# Shaping an antibody against a DUF732 protein

An aspartate sits in a target loop just past the end of a helix, with a serine, an arginine and an asparagine of the antibody gathered around it. The target is a DUF732 domain-containing protein from Mycobacteriaceae, and the binder is an antibody Fv. Every structure and outcome here is a computed prediction, not a laboratory measurement.

Target sequence: MFSRLTTASAIVAAALGSTLALSTGTATASPAQDEQFANILTQLDIPHESPEQAATLGNHICRLLAENGAAGPNPVPVVRGVVTTLTNGGLEKGQAVQVMRASAAIYCPQFGSVMGR

Starting design: VH: QVQLTESGPGLVAPSQSLSITCTVSGFSLTKYSVHWVRQPPGKGLEWLVVIYRGGETAYNSALKSRLSISKDNSKSQVFLKMNSLQTDDTAMYYCARRNNMDYWGQGTTLTVSS VL: DIELTQSPATLSVTPGDSVSLSCRASQSVFEILHWYQQKSHESPRLLIKYDSFPQSGIPSRFSGSGSGTDFTLSINSVETEDFGMYFCQQSLYTPLTFGGGTKLEIK

Binder residues carry VH or VL, and all others belong to the target. Numbering runs sequentially along each chain.

That aspartate is Asp45, and VH Arg98 forms salt bridges with both it and Glu92. Nearby, VL aromatic rings lie against the helix running from Lys93 to Arg101. Each trial alters the template, meaning the best design so far.

## 1. VL Phe53→Tyr

VL Phe53, in CDR-L2, rests against Lys93, Gly94 and Val97. Does tyrosine here raise, lower or preserve predicted binding?

It lowers it, so the template stays. The pose shifts, the ring leaves Val97, and VH Tyr52 loses its hydrogen bond to Gln43. The added hydroxyl may be awkward to accommodate in this setting.

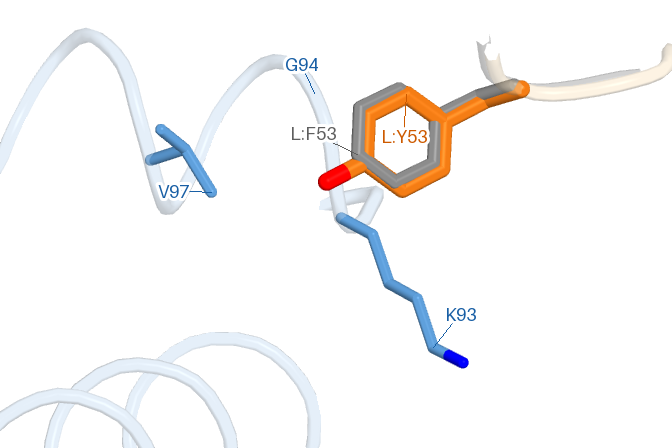
VL Phe53→Tyr beside Lys93, Gly94 and Val97, with the old side chain gray, the new one orange and target residues blue. In every panel, a dashed line is a polar contact in that particular model; the discussion ignores those that don't recur across predictions.

## 2. VL Tyr50→His

VL Tyr50, also in CDR-L2, nestles among Leu44, Gly94, Gln95 and Gln98. Briefly, what does histidine mean for binding?

It severely impairs predicted binding, and no reliable pose emerges. The smaller, more polar ring probably cannot fill this space between two helices.

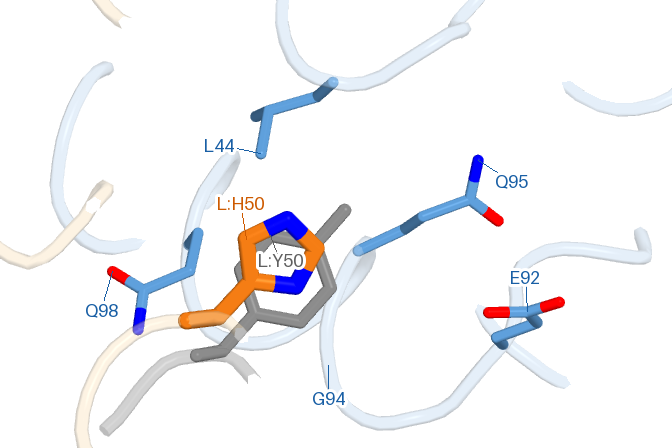
VL Tyr50→His with Leu44, Gly94, Gln95 and Gln98.

## 3. VH Arg53→Trp

VH Arg53, in CDR-H2, leans on Pro47. Can you tell me what tryptophan does to affinity?

It raises predicted affinity, and this becomes the template. In a shifted pose, the indole covers Thr42, Asp45, Ile46 and Pro47 and hydrogen-bonds to the His48 backbone. VH Arg98 gains a bond to Gln95 and VH Asn99 one to the Thr42 backbone, while some Gln43 contacts go. A broad ring carrying a hydrogen-bond donor seems well suited to this loop.

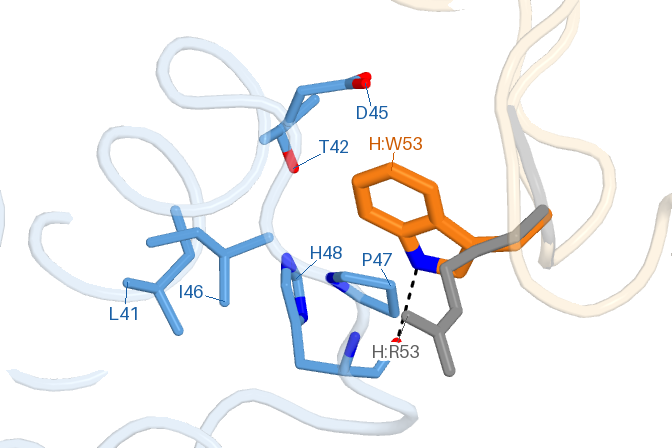
VH Arg53→Trp with Thr42, Asp45, Ile46, Pro47 and His48.

## 4. VH Tyr52→Phe/VH Trp53→Thr

VH Tyr52 touches Thr42, while VH Trp53 spreads over the Asp45 loop. What happens if we go with phenylalanine and threonine, respectively?

Modelled binding gets much weaker, with no dependable placement on the target. Losing the indole is a plausible cause, but the two changes cannot be separated here.

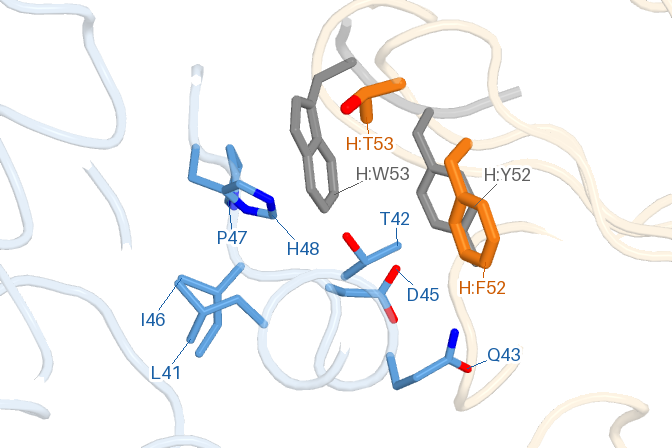
VH Tyr52→Phe/VH Trp53→Thr with Thr42, Gln43, Asp45, Pro47 and His48.

## 5. VH Arg98→Tyr

VH Arg98, in CDR-H3, pairs with Asp45 and Glu92 and hydrogen-bonds to Gln95. Would tyrosine raise, lower or preserve binding?

It sharply lowers predicted binding, leaving the pose uncertain. A neutral ring presumably leaves both carboxylates short of positive charge.

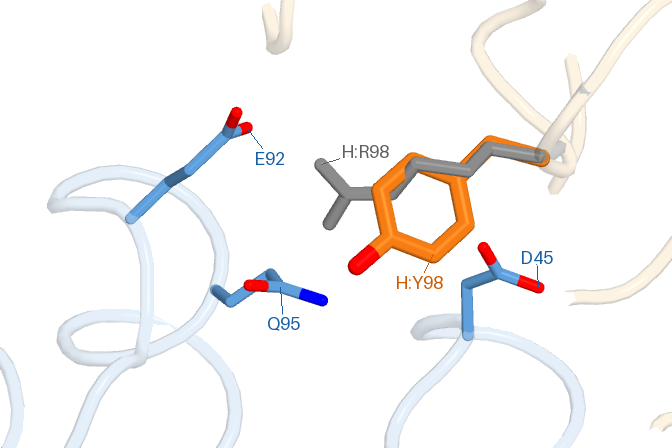
VH Arg98→Tyr with Asp45, Glu92 and Gln95.

## 6. VH Tyr52→Asp

Return to VH Tyr52, the CDR-H2 ring against Thr42. In brief, how does aspartate affect binding?

It impairs it in the prediction. The aspartate finds a salt bridge with Arg4, which apparently does not repay the lost packing against Thr42.

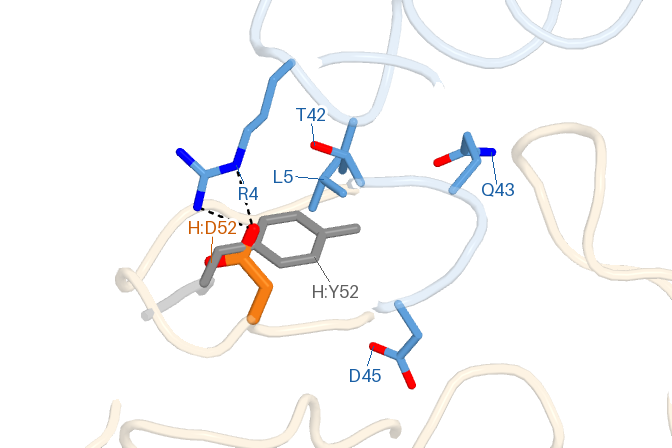
VH Tyr52→Asp with Arg4, Thr42, Gln43 and Asp45.

## 7. VH Arg98→His

The template still has VH Arg98 reaching Asp45, Glu92 and Gln95. What would you say histidine does to affinity?

It greatly lowers expected affinity, and no convincing complex forms. Histidine is short and mostly uncharged at neutral pH, so both replacements suggest a need for reach and positive charge.

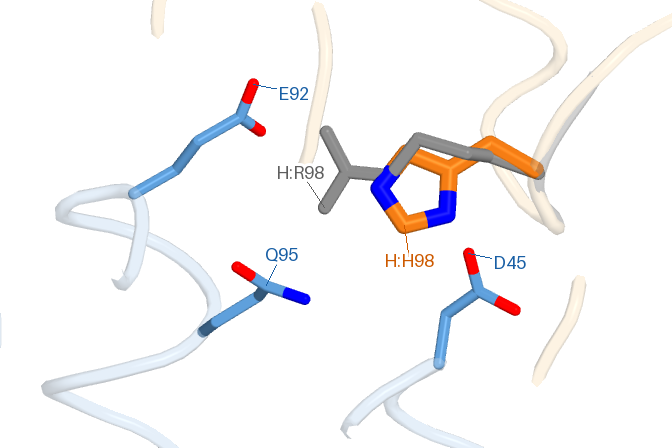
VH Arg98→His with Asp45, Glu92 and Gln95.

## 8. VH Lys31→Ser/VL Phe53→Tyr

VH Lys31, in CDR-H1, only grazes Pro47, and VL Phe53 now rests on Lys93 and Gly94. What happens with serine at the first and tyrosine at the second?

Predicted binding improves, and both changes enter the template. The serine brushes Thr6 and Pro47, the tyrosine keeps the same neighbours, and VL Phe30 loses a contact with Ala13.

These contacts do not explain the gain. Unlike in trial 1, the ring has no Val97 contact to lose, but neither change is tested alone on this template, so neither earns the credit.

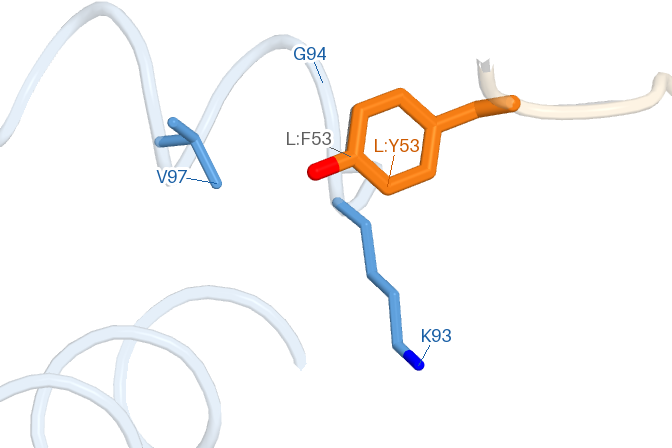
VL Phe53→Tyr with Lys93, Gly94 and Val97.

## 9. VL Leu33→Phe

VL Leu33, in CDR-L1, makes no lasting contact with the target. Does phenylalanine raise, lower or preserve binding?

It raises computed binding and joins the template. The ring makes no lasting contact either, yet the pose shifts, and hydrogen bonds go from VH Asn99 to the Thr42 backbone and from VL Glu31 to Gln98. Extra bulk may reposition the antibody's loops from within, though the contacts cannot establish that.

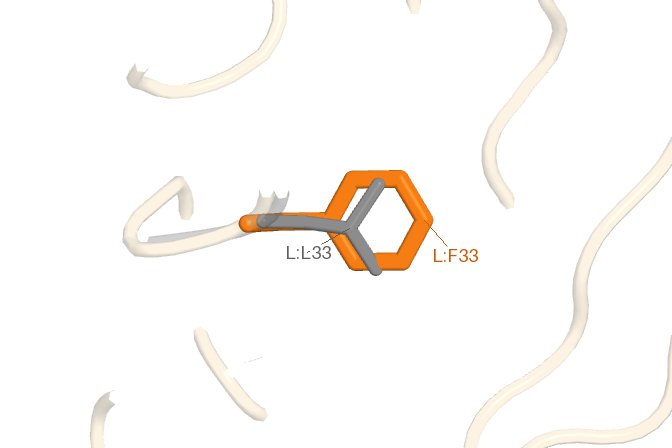
VL Leu33→Phe, with no target residue near enough to draw.

## 10. VL Phe30→Val

VL Phe30, in the same loop, now has no consistent target partner. Can you say what valine does to affinity?

It lowers predicted affinity. Valine skims Gln98, and although VH Asn99 regains its Thr42 bond, VL Tyr50 loses packing against Leu44 and the VL Ser91 backbone releases Gln43. The larger ring may support neighbouring loops.

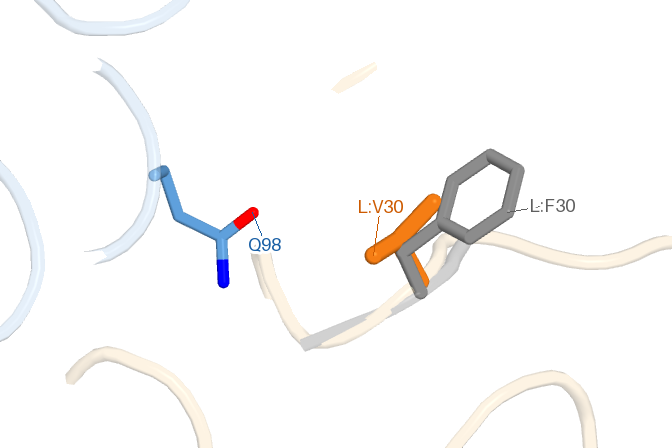
VL Phe30→Val with Gln98.

## 11. VH Tyr52→Trp

In the current template, VH Tyr52 lies against Thr42 and again hydrogen-bonds to Gln43. What happens if we choose tryptophan?

Modelled binding gets far weaker. The indole still meets Thr42, but the Gln43 bond disappears, as does the packing of VH Arg98 against Asp45. Tyrosine's size and hydroxyl appear to fit better.

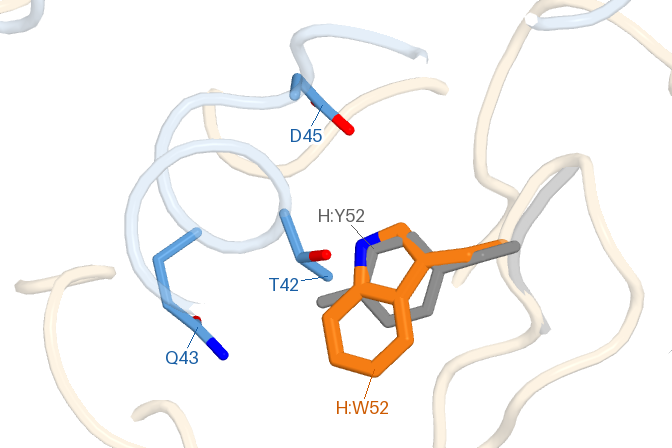
VH Tyr52→Trp with Thr42, Gln43 and Asp45.

## 12. VH Tyr52→Trp/VL Phe30→Val

VH Tyr52 engages Thr42 and Gln43, whereas VL Phe30 has no steady partner. Briefly, what do tryptophan and valine together mean for binding?

They strongly impair predicted binding. Tryptophan keeps Thr42 and valine brushes Leu16 and Gln98, but Gln43 loses its bonds to VH position 52 and VL Ser91. Neither change seems to compensate for the other.

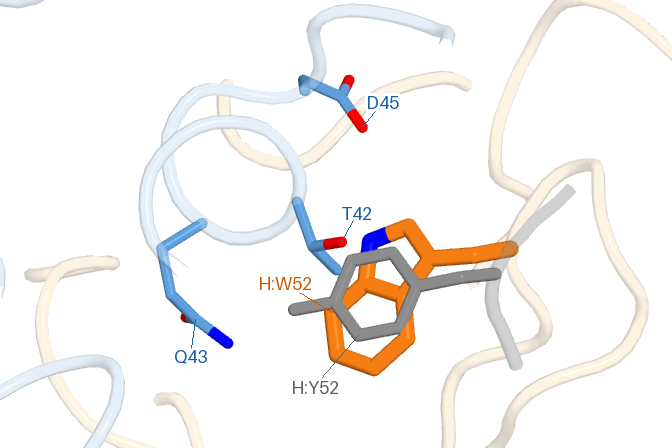
VH Tyr52→Trp beside Thr42, Gln43 and Asp45.

## 13. VL Phe30→Asn

Suppose VL Phe30, still without a firm target contact, becomes a polar asparagine. Is binding raised, lowered or preserved?

It is predicted to fall. The new residue's backbone bonds to Gln98, but VL Ser91 again lets go of Gln43. Two chemically different, smaller residues share that loss, suggesting that the ring's bulk matters indirectly.

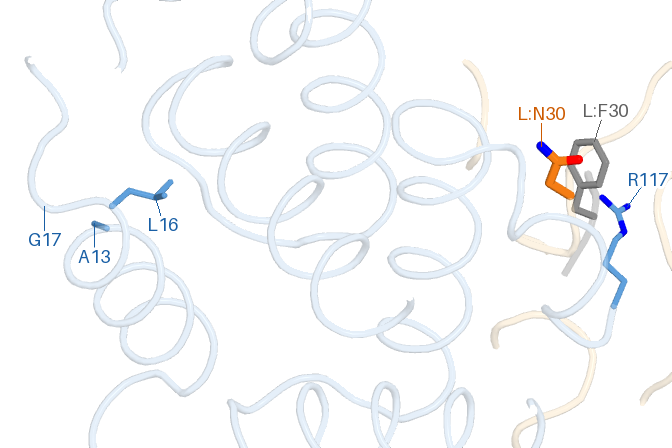
VL Phe30→Asn with Ala13, Leu16, Gly17 and Arg117.

## 14. VL Lys49→Tyr

VL Lys49, a framework residue, lies along Glu92 and forms a salt bridge with it. In short, how does tyrosine affect binding?

It impairs computed binding. The ring touches Glu92 without pairing with its charge, VL Ile32 leaves Leu44, and the VL Ser91 and VL Leu92 backbones release Gln43. Packing alone probably cannot replace the salt bridge.

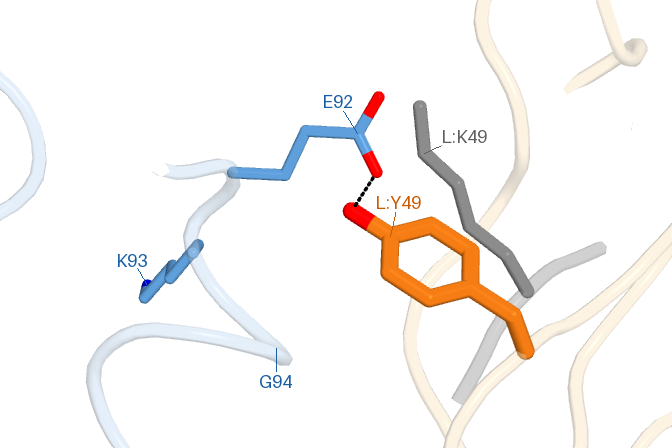
VL Lys49→Tyr with Glu92, Lys93 and Gly94.

## 15. VL Tyr93→Arg

VL Tyr93, in CDR-L3, has only a glancing contact with Gln43. Can you tell me what arginine does to affinity?

It lowers expected affinity a great deal. Arginine also just grazes Gln43, VL Ser91 loses its bond there, and VH Asn99 regains Thr42. Such modest differences do not account for so large a drop.

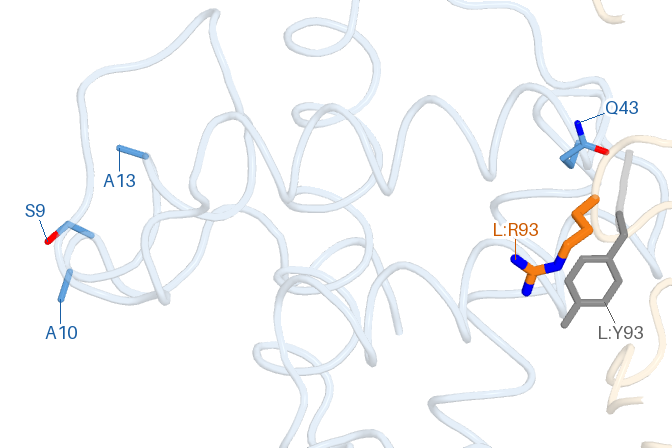
VL Tyr93→Arg with Ser9, Ala10, Ala13 and Gln43.

## 16. VH Tyr52→Trp/VL Lys49→Gly

VH Tyr52 holds Thr42 and Gln43, and VL Lys49 pairs with Glu92. What happens if we go with tryptophan and glycine, respectively?

Predicted binding gets weaker. Tryptophan keeps only Thr42, glycine makes no steady contact, and VL Ser91 releases Gln43. The missing polar bonds are the likely cost, though they do not explain why the pair suffers less than tryptophan alone.

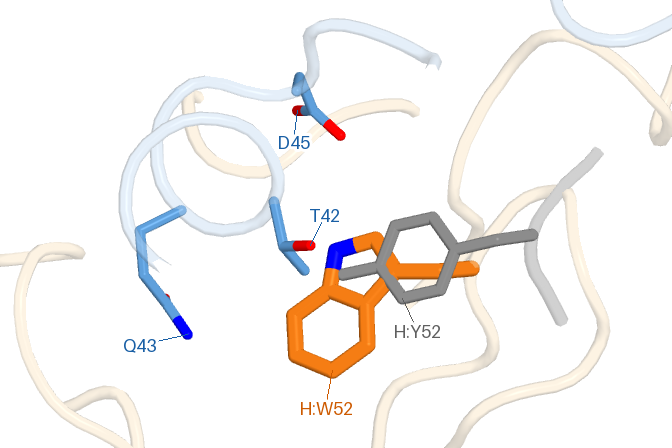
VH Tyr52→Trp near Thr42, Gln43 and Asp45.

## What does this target want?

The best design is the template from trial 9, carrying VH Lys31→Ser/VH Arg53→Trp/VL Leu33→Phe/VL Phe53→Tyr. Its predicted binding is far better than the starting design's, and its interface is modelled with moderate confidence.

Final design: VH: QVQLTESGPGLVAPSQSLSITCTVSGFSLTSYSVHWVRQPPGKGLEWLVVIYWGGETAYNSALKSRLSISKDNSKSQVFLKMNSLQTDDTAMYYCARRNNMDYWGQGTTLTVSS VL: DIELTQSPATLSVTPGDSVSLSCRASQSVFEIFHWYQQKSHESPRLLIKYDSYPQSGIPSRFSGSGSGTDFTLSINSVETEDFGMYFCQQSLYTPLTFGGGTKLEIK

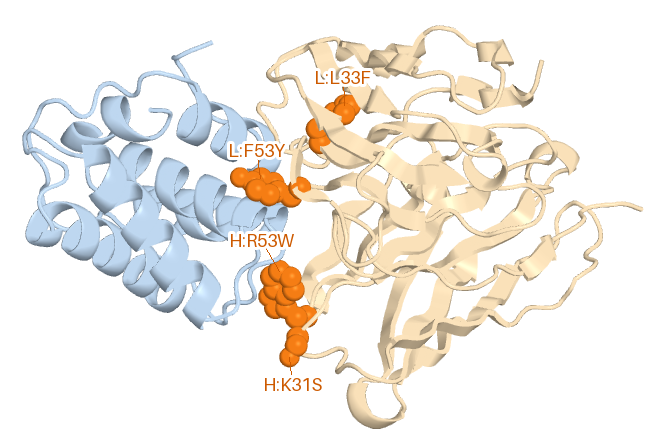
The final complex, with the target pale blue, the binder pale orange and side chains that differ from the start as orange spheres.

The predictions favor long, positive side chains facing the acidic patch: VH Arg98 by Asp45 and Glu92, and VL Lys49 by Glu92. Around them they favor particular aromatics, with VH Trp53 across the Asp45 loop, VH Tyr52 at Thr42 and Gln43, and VL Tyr50 between Leu44 and the Gly94 helix. VH Asn99 at Asp45, VL Glu31 at Arg101 and VL Ile32 at Leu44 also contribute contacts, though no trial varies them.

The predictions also favor rings at VL positions 30, 33 and 93 despite little direct contact, while the value of VL Tyr53 appears to depend on context. They argue against removing the positive charges by Glu92, shrinking VL Tyr50, putting tryptophan or aspartate at VH position 52, and disturbing the CDR-L3 backbone bonds to Gln43.